The target is Tenascin-X-like, from Boreoeutheria.

Target sequence: MTTEAPSITAPEPPTKPRLGELTVTDATPDSLHLSWTVPEGQFDHFLVQYKNGDGQPKAVRVPGYEGGVTVSGLQPDHKYKMNLYGFHGGQRVGPVSAIG

Starting nanobody, numbered sequentially along the chain: EVQLVESGGGLVQPGGSLRLSCAASGFTVYNYAVAWFRQAPGKEREGVSGIFGQIDLIYYADSVKGRFTISSDNAKNTVYLQMNSLRPEDTAVYYCARTGEPFYFDVSPGKMAYWGKGTLVTVSS

A model of the two together, with the target as the first chain:
């Protein structure tokens, strides 16, 4: 009766989830809001990595259901290179980068 | 219970080498930032090196770059600090520390929630 499986469920390789572009949206003197898309798949979580004003690297976790995060405690008038990584099933995707 | 146990300190001549170990229990080293700090007599505690395996992130203070190498052995749940070309100014108590949250990297002393008791490194002739 209902012998019909979705015809493409197995034949499309389970692709690595994909990260879209990372953009900086709402900058304040001490924070940046980052936004990104996930054009394919899903992630368990993300890590946002940047270098603080003193050159020390920082990384913060974002839940996999989010498409953005506000990074606070930043120095005014300092440009930050933001790197975004995604994680799914032990696989790391990225980084994708933006400057704010 | 989270524990960090340092070992490998000792007395060494300038130009010598030591390897410090930080044996971790109560957590998986790969999931956390683990860092080495040091405190010399009369000085504030300073960050030396840090490692975060999730994104292969490694940090060295400028004063130790090229001389110190941080690494981890996930099977032994241990972080190492290989210290080469040691100088008298490297004399300090070395501490291993871990951040409070997993999947987070910040090697500032105020961001560390767990500290080992330290191991003394003395570099003198």
């Amino acid at each position: 009766m209902t012998t019909e499986a979705p015809s493409i469920t197995a034949p499309e390789p389970p692709t690595k989830p994909r990260l879209g572009e990372l953009t900086v949206t709402d900058a304040t003197p001490d924070s940046l809001h980052l936004s990104w898309t996930v054009p394919e798949g899903q992630f368990d979580h993300f890590l946002v990595q940047y270098k603080n004003g003193d050159g020390q690297p920082k990384a913060v976790r974002v839940p996999g259901y989010e498409g953005g995060v506000t990074v606070s405690g930043l120095q005014p008038d300092h440009k930050y290179k933001m790197n975004l990584y995604g994680f799914h099933g032990g696989q790391r995707v990225g980084p994708v980068s933006a400057i704010g | 219970e989270v524990q960090l146990v340092e070992s490998g300190g000792g007395l060494v001549q300038p130009g010598g080498s030591l390897r410090l170990s930080c044996a971790a229990s109560g957590f998986t080293v790969y999931n956390y930032a683990v860092a080495w700090f040091r405190q010399a007599p009369g000085k504030e505690r300073e960050g030396v090196s840090g490692i975060f395996g999730q994104i292969d992130l490694i940090y060295y203070a400028d004063s130790v770059k090229g001389r110190f190498t941080i690494s981890s052995d996930n099977a032994k749940n241990t972080v190492y600090l290989q210290m080469n070309s040691l100088r008298p100014e490297d004399t300090a108590v070395y501490y291993c520390a871990r951040t409070g949250e997993p999947f987070y990297f910040d090697v500032s002393p105020g961001k560390m929630a767990y500290w080992g008791k330290g191991t003394l490194v003395t570099v003198s002739s």

Every structure and outcome here is computed, so the comparisons reflect predicted interfaces and not measured affinities.

## Candidate 1

Phe52Leu replaces a ring in the binder's CDR2 that rests against target Leu47. The candidate scores above the starting nanobody and becomes the working design. Leu52 only grazes target Leu47 and Ala59, but binder Ile55 now reaches Leu47, and binder Val107 trades packing on target Gln56 for a backbone hydrogen bond. The smaller side chain may let its neighbors settle closer.

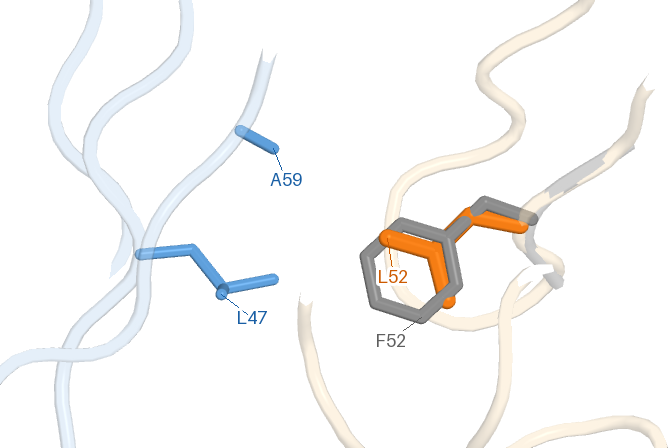
Phe52Leu near target Leu47 and Ala59, with the old side chain gray, the new one orange and target residues blue. Dashes in these pictures mark polar contacts in a single prediction; some don't hold up in repeat predictions, and the text doesn't count them.

## Candidate 2

Phe103Tyr/Phe105Pro alters CDR3. Phe103 contacts target His45, Leu47 and Arg61, and Phe105 lies along target Pro57, Lys58 and Ala59; their backbones hydrogen-bond to those of Arg61 and Ala59, respectively. Predicted affinity decreases sharply.

The pose shifts, moving Tyr103 to target Phe87 and Pro105 to Leu47, Ala59 and Arg61. The backbone pairing disappears, as does the salt bridge from binder Asp56 to target Arg92, although binder Glu101 forms one with Arg61. Proline lacks an amide hydrogen and could disrupt strand pairing, but neither substitution is tested alone.

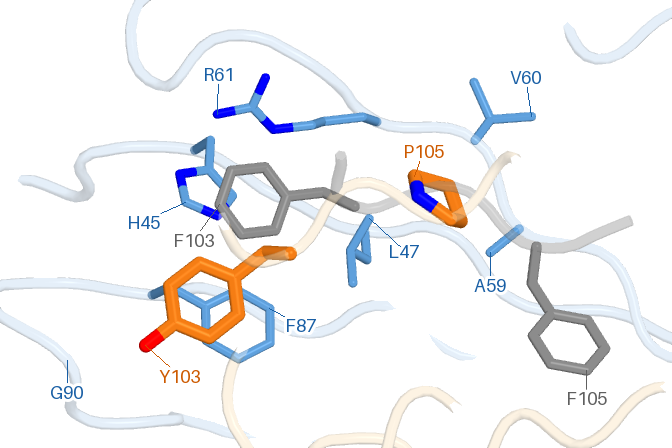
Phe103Tyr/Phe105Pro with target His45, Leu47, Ala59, Arg61 and Phe87.

## Candidate 3

In Gln54Pro/Ser108Arg, the original CDR2 glutamine hydrogen-bonds to target His45, touches Phe87 and bonds through its backbone to Arg92. The CDR3 serine only brushes target Gln56 and Lys58. Predicted affinity is much higher, and both substitutions are carried forward.

Pro54 keeps the Phe87 and Arg92 interactions, binder Phe103 gains contact with Phe87, and binder Val107 loses its hydrogen bond. Arg108 sits near the like-charged Lys58, which hardly explains a gain. Proline may stiffen CDR2 in a useful shape, though the two effects cannot be separated.

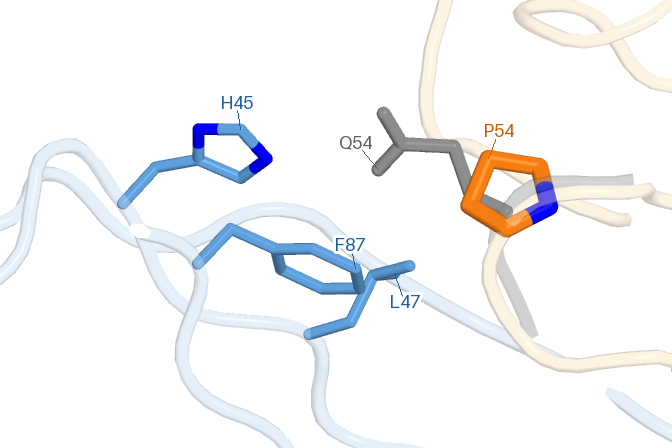
Gln54Pro with target His45, Leu47 and Phe87.

## Candidate 4

Phe103Trp/Phe105Ile enlarges the binder ring that meets target His45, Leu47, Arg61 and Phe87, and puts a branched residue at the position lying along Pro57 to Ala59. The pair scores far below the working design. No reliable binding geometry emerges. Crowding by tryptophan and loss of the flat ring at 105 are both possible causes.

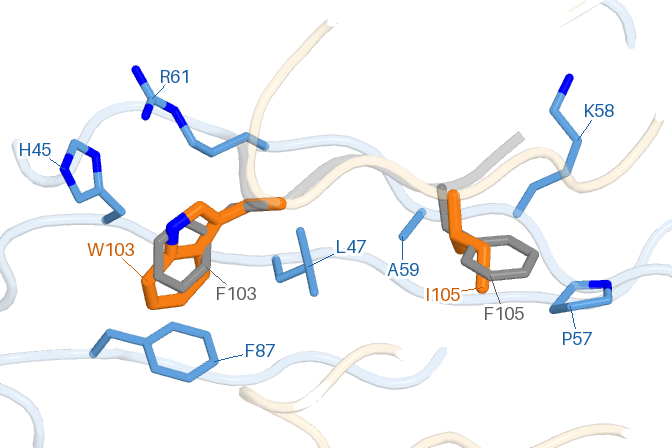
Phe103Trp/Phe105Ile with target His45, Leu47, Pro57 to Ala59, Arg61 and Phe87.

## Candidate 5

Tyr59Trp/Phe105Asp changes a CDR2 tyrosine resting on target Gln56 and Pro57, together with the phenylalanine beside Pro57 to Ala59. Predicted affinity falls steeply, and the binder cannot be placed with confidence. A short, charged aspartate is probably a poor replacement for a ring covering this strand, although this pair alone cannot establish that.

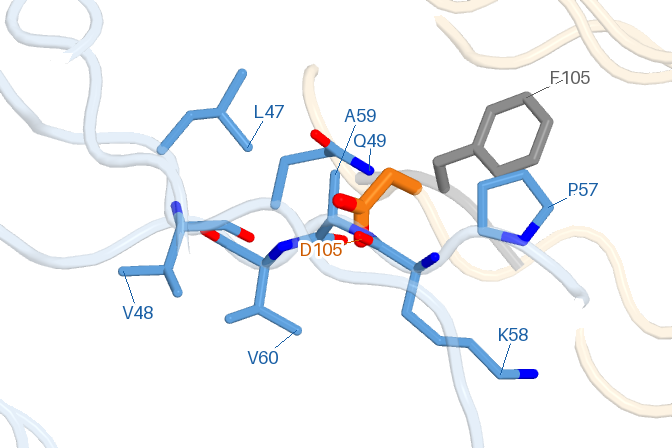
Phe105Asp laid onto the earlier design's pose, with target Leu47 to Gln49 and Pro57 to Val60.

## Candidate 6

Tyr104Phe removes the hydroxyl from a CDR3 ring that contacts target Val60. Predicted affinity is essentially unchanged, and the substitution is not adopted. Phe104 still rests on Val60, while binder Phe103 loses touch with target Phe87. The hydroxyl appears dispensable against this nonpolar partner.

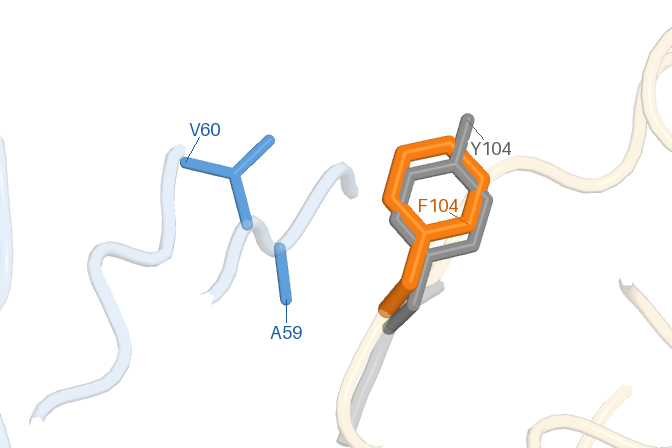
Tyr104Phe with target Ala59 and Val60.

## Candidate 7

Phe103Gly/Tyr104Phe repeats that change beside target Val60 and also removes the side chain touching His45, Leu47, Arg61 and Phe87. Predicted affinity increases, making this the working design.

Gly103 makes only light contact with the target, and Phe104 stays on Val60. Binder Pro102 now lies against target Arg61, and binder Val107 recovers its backbone hydrogen bond to Gln56. Since Tyr104Phe alone makes little difference, glycine is the likely contributor, perhaps by letting CDR3 adopt a better-fitting shape.

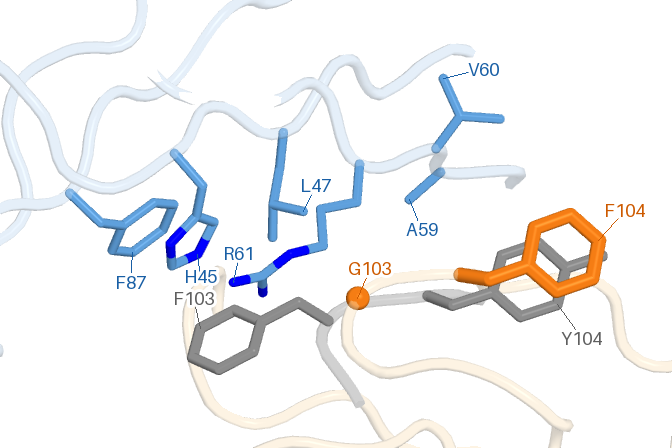
Phe103Gly/Tyr104Phe with target His45, Leu47, Ala59 to Arg61 and Phe87.

## Candidate 8

Ile55Lys/Pro102Ile replaces the CDR2 isoleucine nestled against target Leu47, Gln49, Tyr85 and Phe87, and the CDR3 proline on Arg61. The result scores well below the working design.

In a shifted pose, Lys55 merely skims target Phe87, Gly90 and Arg92, and Ile102 has no persistent partner. Binder Pro54 and Asp56 lose their hold on Arg92. A charge probably suits the largely hydrophobic patch poorly, though losing the proline may also matter.

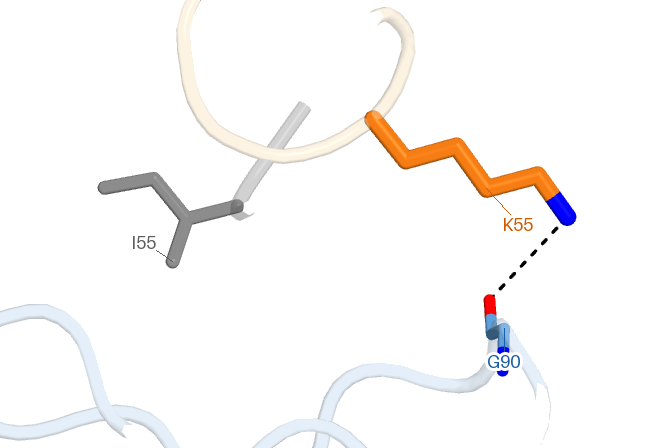
Ile55Lys near target Gly90, with the old binder laid onto the new pose.

## Candidate 9

Gly103Ser adds a small polar side chain where the binder lightly touches target Leu47 and Ala59 to Arg61. Predicted affinity is lower. Ser103 hydrogen-bonds to target His45, contacts Leu47 and Arg61, and pairs with the Arg61 backbone. However, binder Pro102 leaves Arg61 and binder Ile55 leaves Phe87, suggesting that the local gains come at the expense of the surrounding fit.

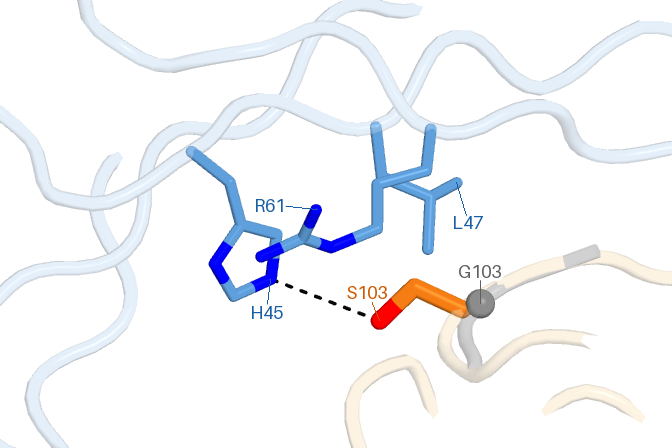
Gly103Ser with target His45, Leu47 and Arg61.

## Candidate 10

Leu57Tyr/Phe104Trp enlarges two binder residues, the CDR2 leucine on target Gln49 and Pro57 and the ring on Val60. A large drop in predicted affinity follows, with no dependable pose. Either site may lack room for the added bulk.

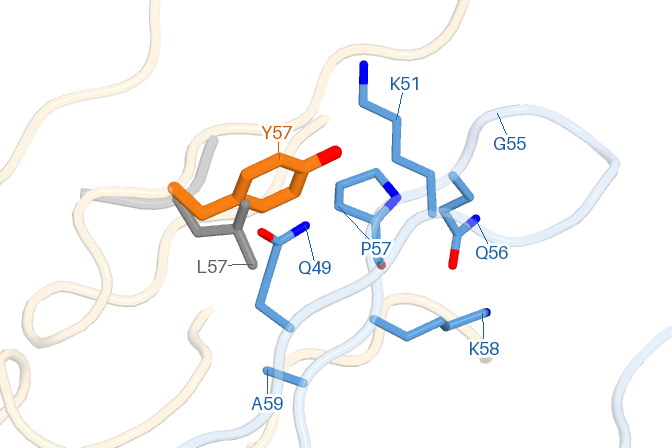
Leu57Tyr laid onto the earlier design's pose, with target Gln49, Lys51 and Gly55 to Ala59.

## Candidate 11

Ile55Val/Phe104Tyr shortens the binder side chain touching target Leu47, Gln49, Tyr85 and Phe87, and restores the hydroxyl to the ring on Val60. This candidate scores far below the working design. Val55 keeps Leu47 and Tyr85 but no longer reaches Gln49 or Phe87. Tyr104 stays on Val60, and binder Val107 loses its hydrogen bond. Valine is the likelier cause, given the similar behavior of tyrosine and phenylalanine in candidate 6.

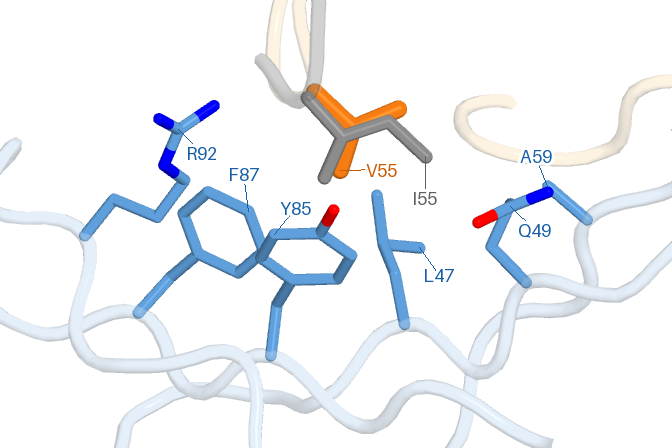
Ile55Val with target Leu47, Gln49, Tyr85 and Phe87.

## Candidate 12

Pro54Arg replaces the binder proline that touches target Phe87 and hydrogen-bonds through its backbone to Arg92. Predicted affinity decreases. Arg54 preserves these interactions, although binder Pro102 loses contact with target Arg61. The local contacts do not explain the decline; lost rigidity or a positive charge near Arg92 might.

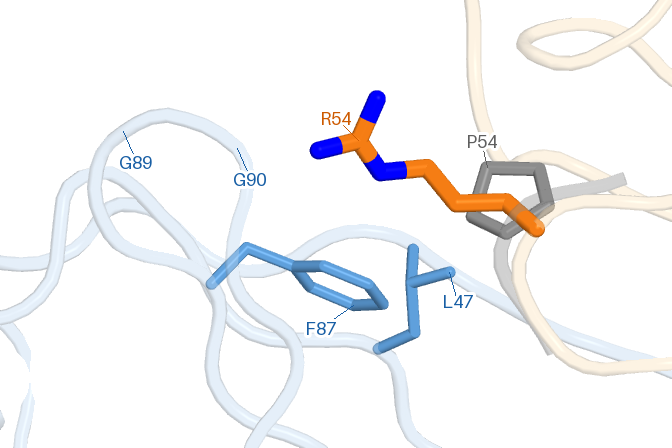
Pro54Arg with target Leu47, Phe87, Gly89 and Gly90.

## Candidate 13

Ile55Val/Phe104Ile again trims the binder residue on target Leu47, Gln49, Tyr85 and Phe87, this time also replacing the ring on Val60. Predicted affinity is much lower. Val55 retains only Leu47 and Tyr85, while Ile104 leaves Val60 and just grazes target Ala59. Both sites lose packing, so either could contribute.

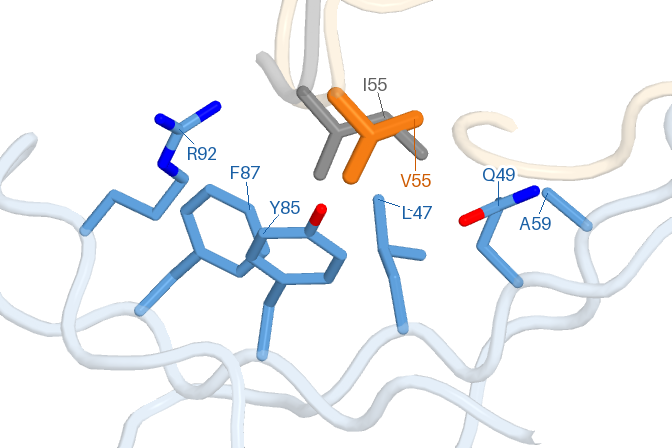
Ile55Val with target Leu47, Gln49, Ala59, Tyr85, Phe87 and Arg92.

## Candidate 14

Tyr59Trp alone widens the binder ring over target Gln56 and Pro57. It scores about level with the working design and is not retained. Trp59 keeps the same partners, so the site appears to accept either aromatic residue. This points to Phe105Asp as the main liability in candidate 5, though the background differs.

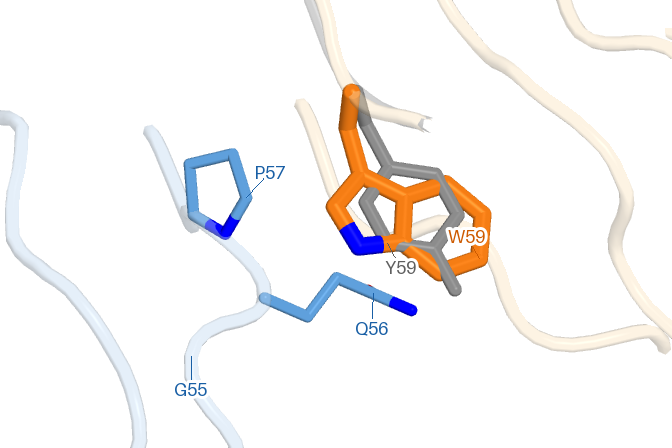
Tyr59Trp with target Gly55, Gln56 and Pro57.

## Candidate 15

Leu57Arg/Ile58Phe changes adjacent CDR2 residues: the leucine contacts target Gln49 and Pro57, and the isoleucine only brushes Pro57. Predicted affinity decreases greatly, and the binder's placement becomes uncertain. Arginine may fit poorly at a site occupied by a compact nonpolar group, but the effect of Phe58 is unresolved.

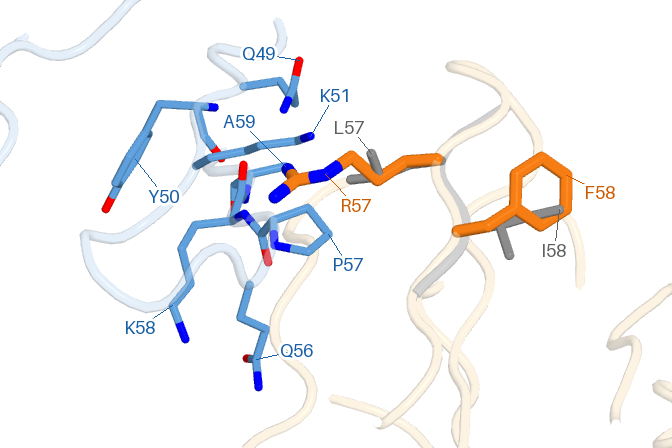
Leu57Arg/Ile58Phe laid onto the earlier design's pose, with target Gln49 to Lys51 and Gln56 to Ala59.

## Candidate 16

Ile55Val by itself removes one carbon from the binder side chain against target Leu47, Gln49, Tyr85 and Phe87. It scores far below the working design. Contact with Gln49 and Phe87 is again lost, suggesting that isoleucine's full reach is needed to cover the patch. This substitution could account for the declines in candidates 11 and 13.

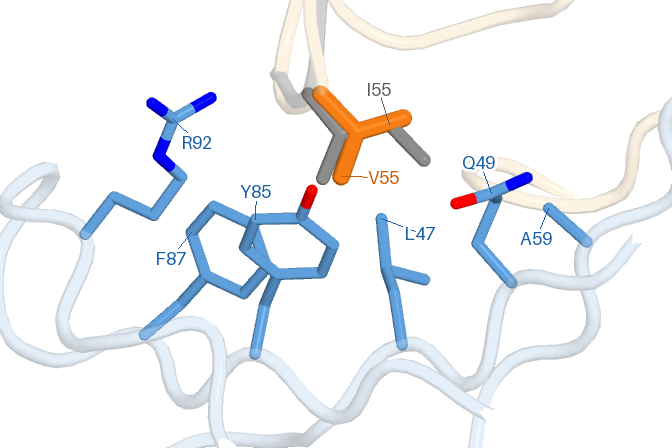
Ile55Val with target Leu47, Gln49, Tyr85, Phe87 and Arg92.

## Candidate 17

Ile55Leu/Leu57Gln moves the branch point of the binder residue on target Leu47, Gln49, Tyr85 and Phe87, and puts a polar amide in place of the leucine on Gln49 and Pro57. Predicted affinity is far lower, with no convincing arrangement of the complex. Altered shape at 55 or added polarity at 57 could be responsible.

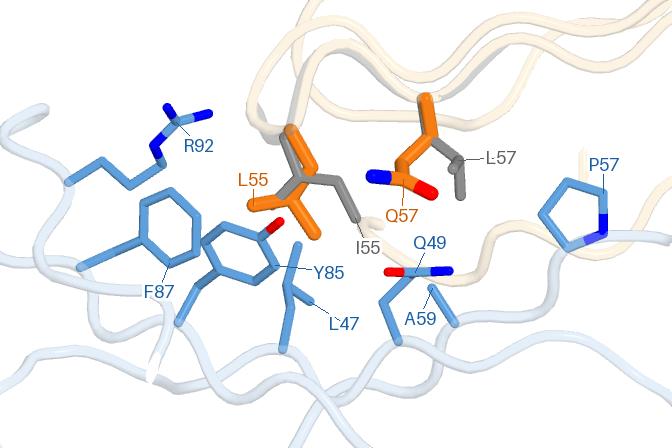
Ile55Leu/Leu57Gln laid onto the earlier design's pose, with target Leu47, Gln49, Pro57, Tyr85 and Phe87.

## Candidate 18

Ile55Leu/Asp106Tyr combines the same change at the Leu47 and Phe87 patch with replacement of the CDR3 aspartate that forms a salt bridge to target Lys58. Predicted affinity drops steeply, and the pose is again unresolved. Leu55 is shared with candidate 17, which hints that shape matters as well as size, but losing the salt bridge could also explain the result.

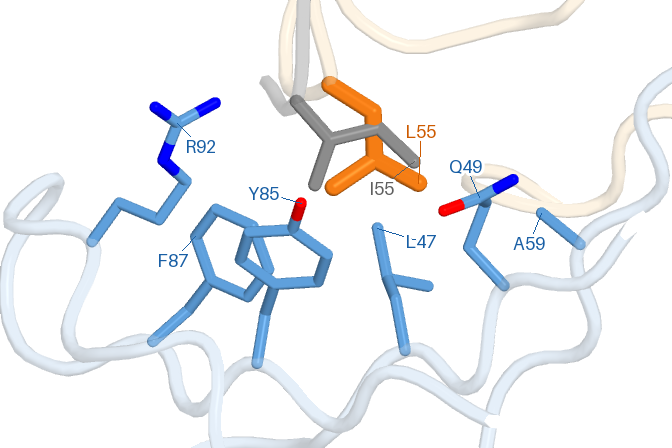
Ile55Leu with target Leu47, Gln49, Tyr85 and Phe87.

## Candidate 19

Gly103Ala adds a methyl group where the binder skims target Leu47 and Ala59 to Arg61. The candidate scores below the working design. Ala103 contacts Leu47 and Arg61 and pairs with the Arg61 backbone, but binder Pro102 loses its contact there, as it does with serine. Even a small side chain seems to disfavor the loop shape that glycine allows.

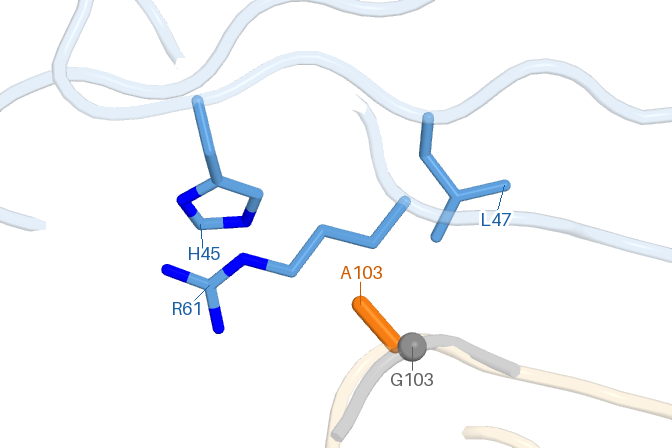
Gly103Ala with target His45, Leu47 and Arg61.

## Resulting design

Candidate 7 is the best design overall, carrying Phe52Leu/Gln54Pro/Phe103Gly/Tyr104Phe/Ser108Arg. Its interface is modelled with confidence, and its predicted affinity is much higher than that of the starting nanobody.

Final sequence: EVQLVESGGGLVQPGGSLRLSCAASGFTVYNYAVAWFRQAPGKEREGVSGILGPIDLIYYADSVKGRFTISSDNAKNTVYLQMNSLRPEDTAVYYCARTGEPGFFDVRPGKMAYWGKGTLVTVSS

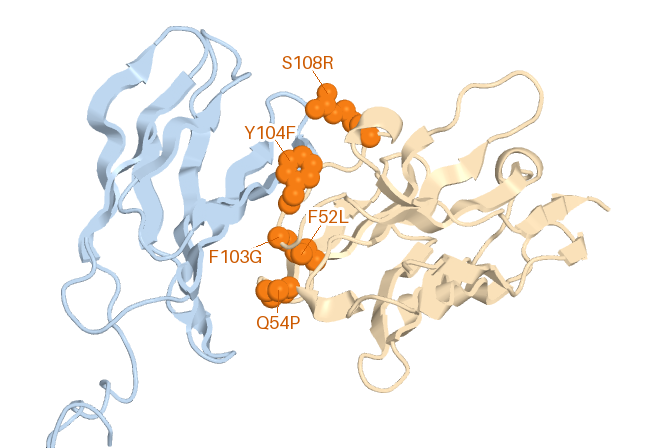
The final complex, with the target pale blue, the binder pale orange and side chains that differ from the start as orange spheres.

## What the predictions favor

The predictions favor a binder that covers the target's exposed strands with closely fitted nonpolar side chains. The clearest requirement is isoleucine at binder position 55, against target Leu47, Gln49, Tyr85 and Phe87. Valine scores far lower, as do the pairs containing leucine or lysine.

Binder Phe105 lies along target Pro57 to Ala59 and pairs with the Ala59 backbone, and binder Leu57 covers Gln49 and Pro57. Both appear worth keeping, although their replacements are tested only in pairs. Aromatic rings suit position 104 (phenylalanine or tyrosine, on target Val60) and position 59 (tyrosine or tryptophan, on target Gln56 and Pro57). Binder Asp56 and Asp106 supply negative charges to target Arg92 and Lys58, though neither is tested alone.

Within the loops, the predictions prefer leucine to phenylalanine at 52, proline to arginine at 54, and glycine at 103, which leaves binder Pro102 against target Arg61. The changes to avoid are shortening Ile55, putting charge or extra bulk at 55 or 57, removing the ring at 105, and adding a side chain at 103 for the sake of more local contacts.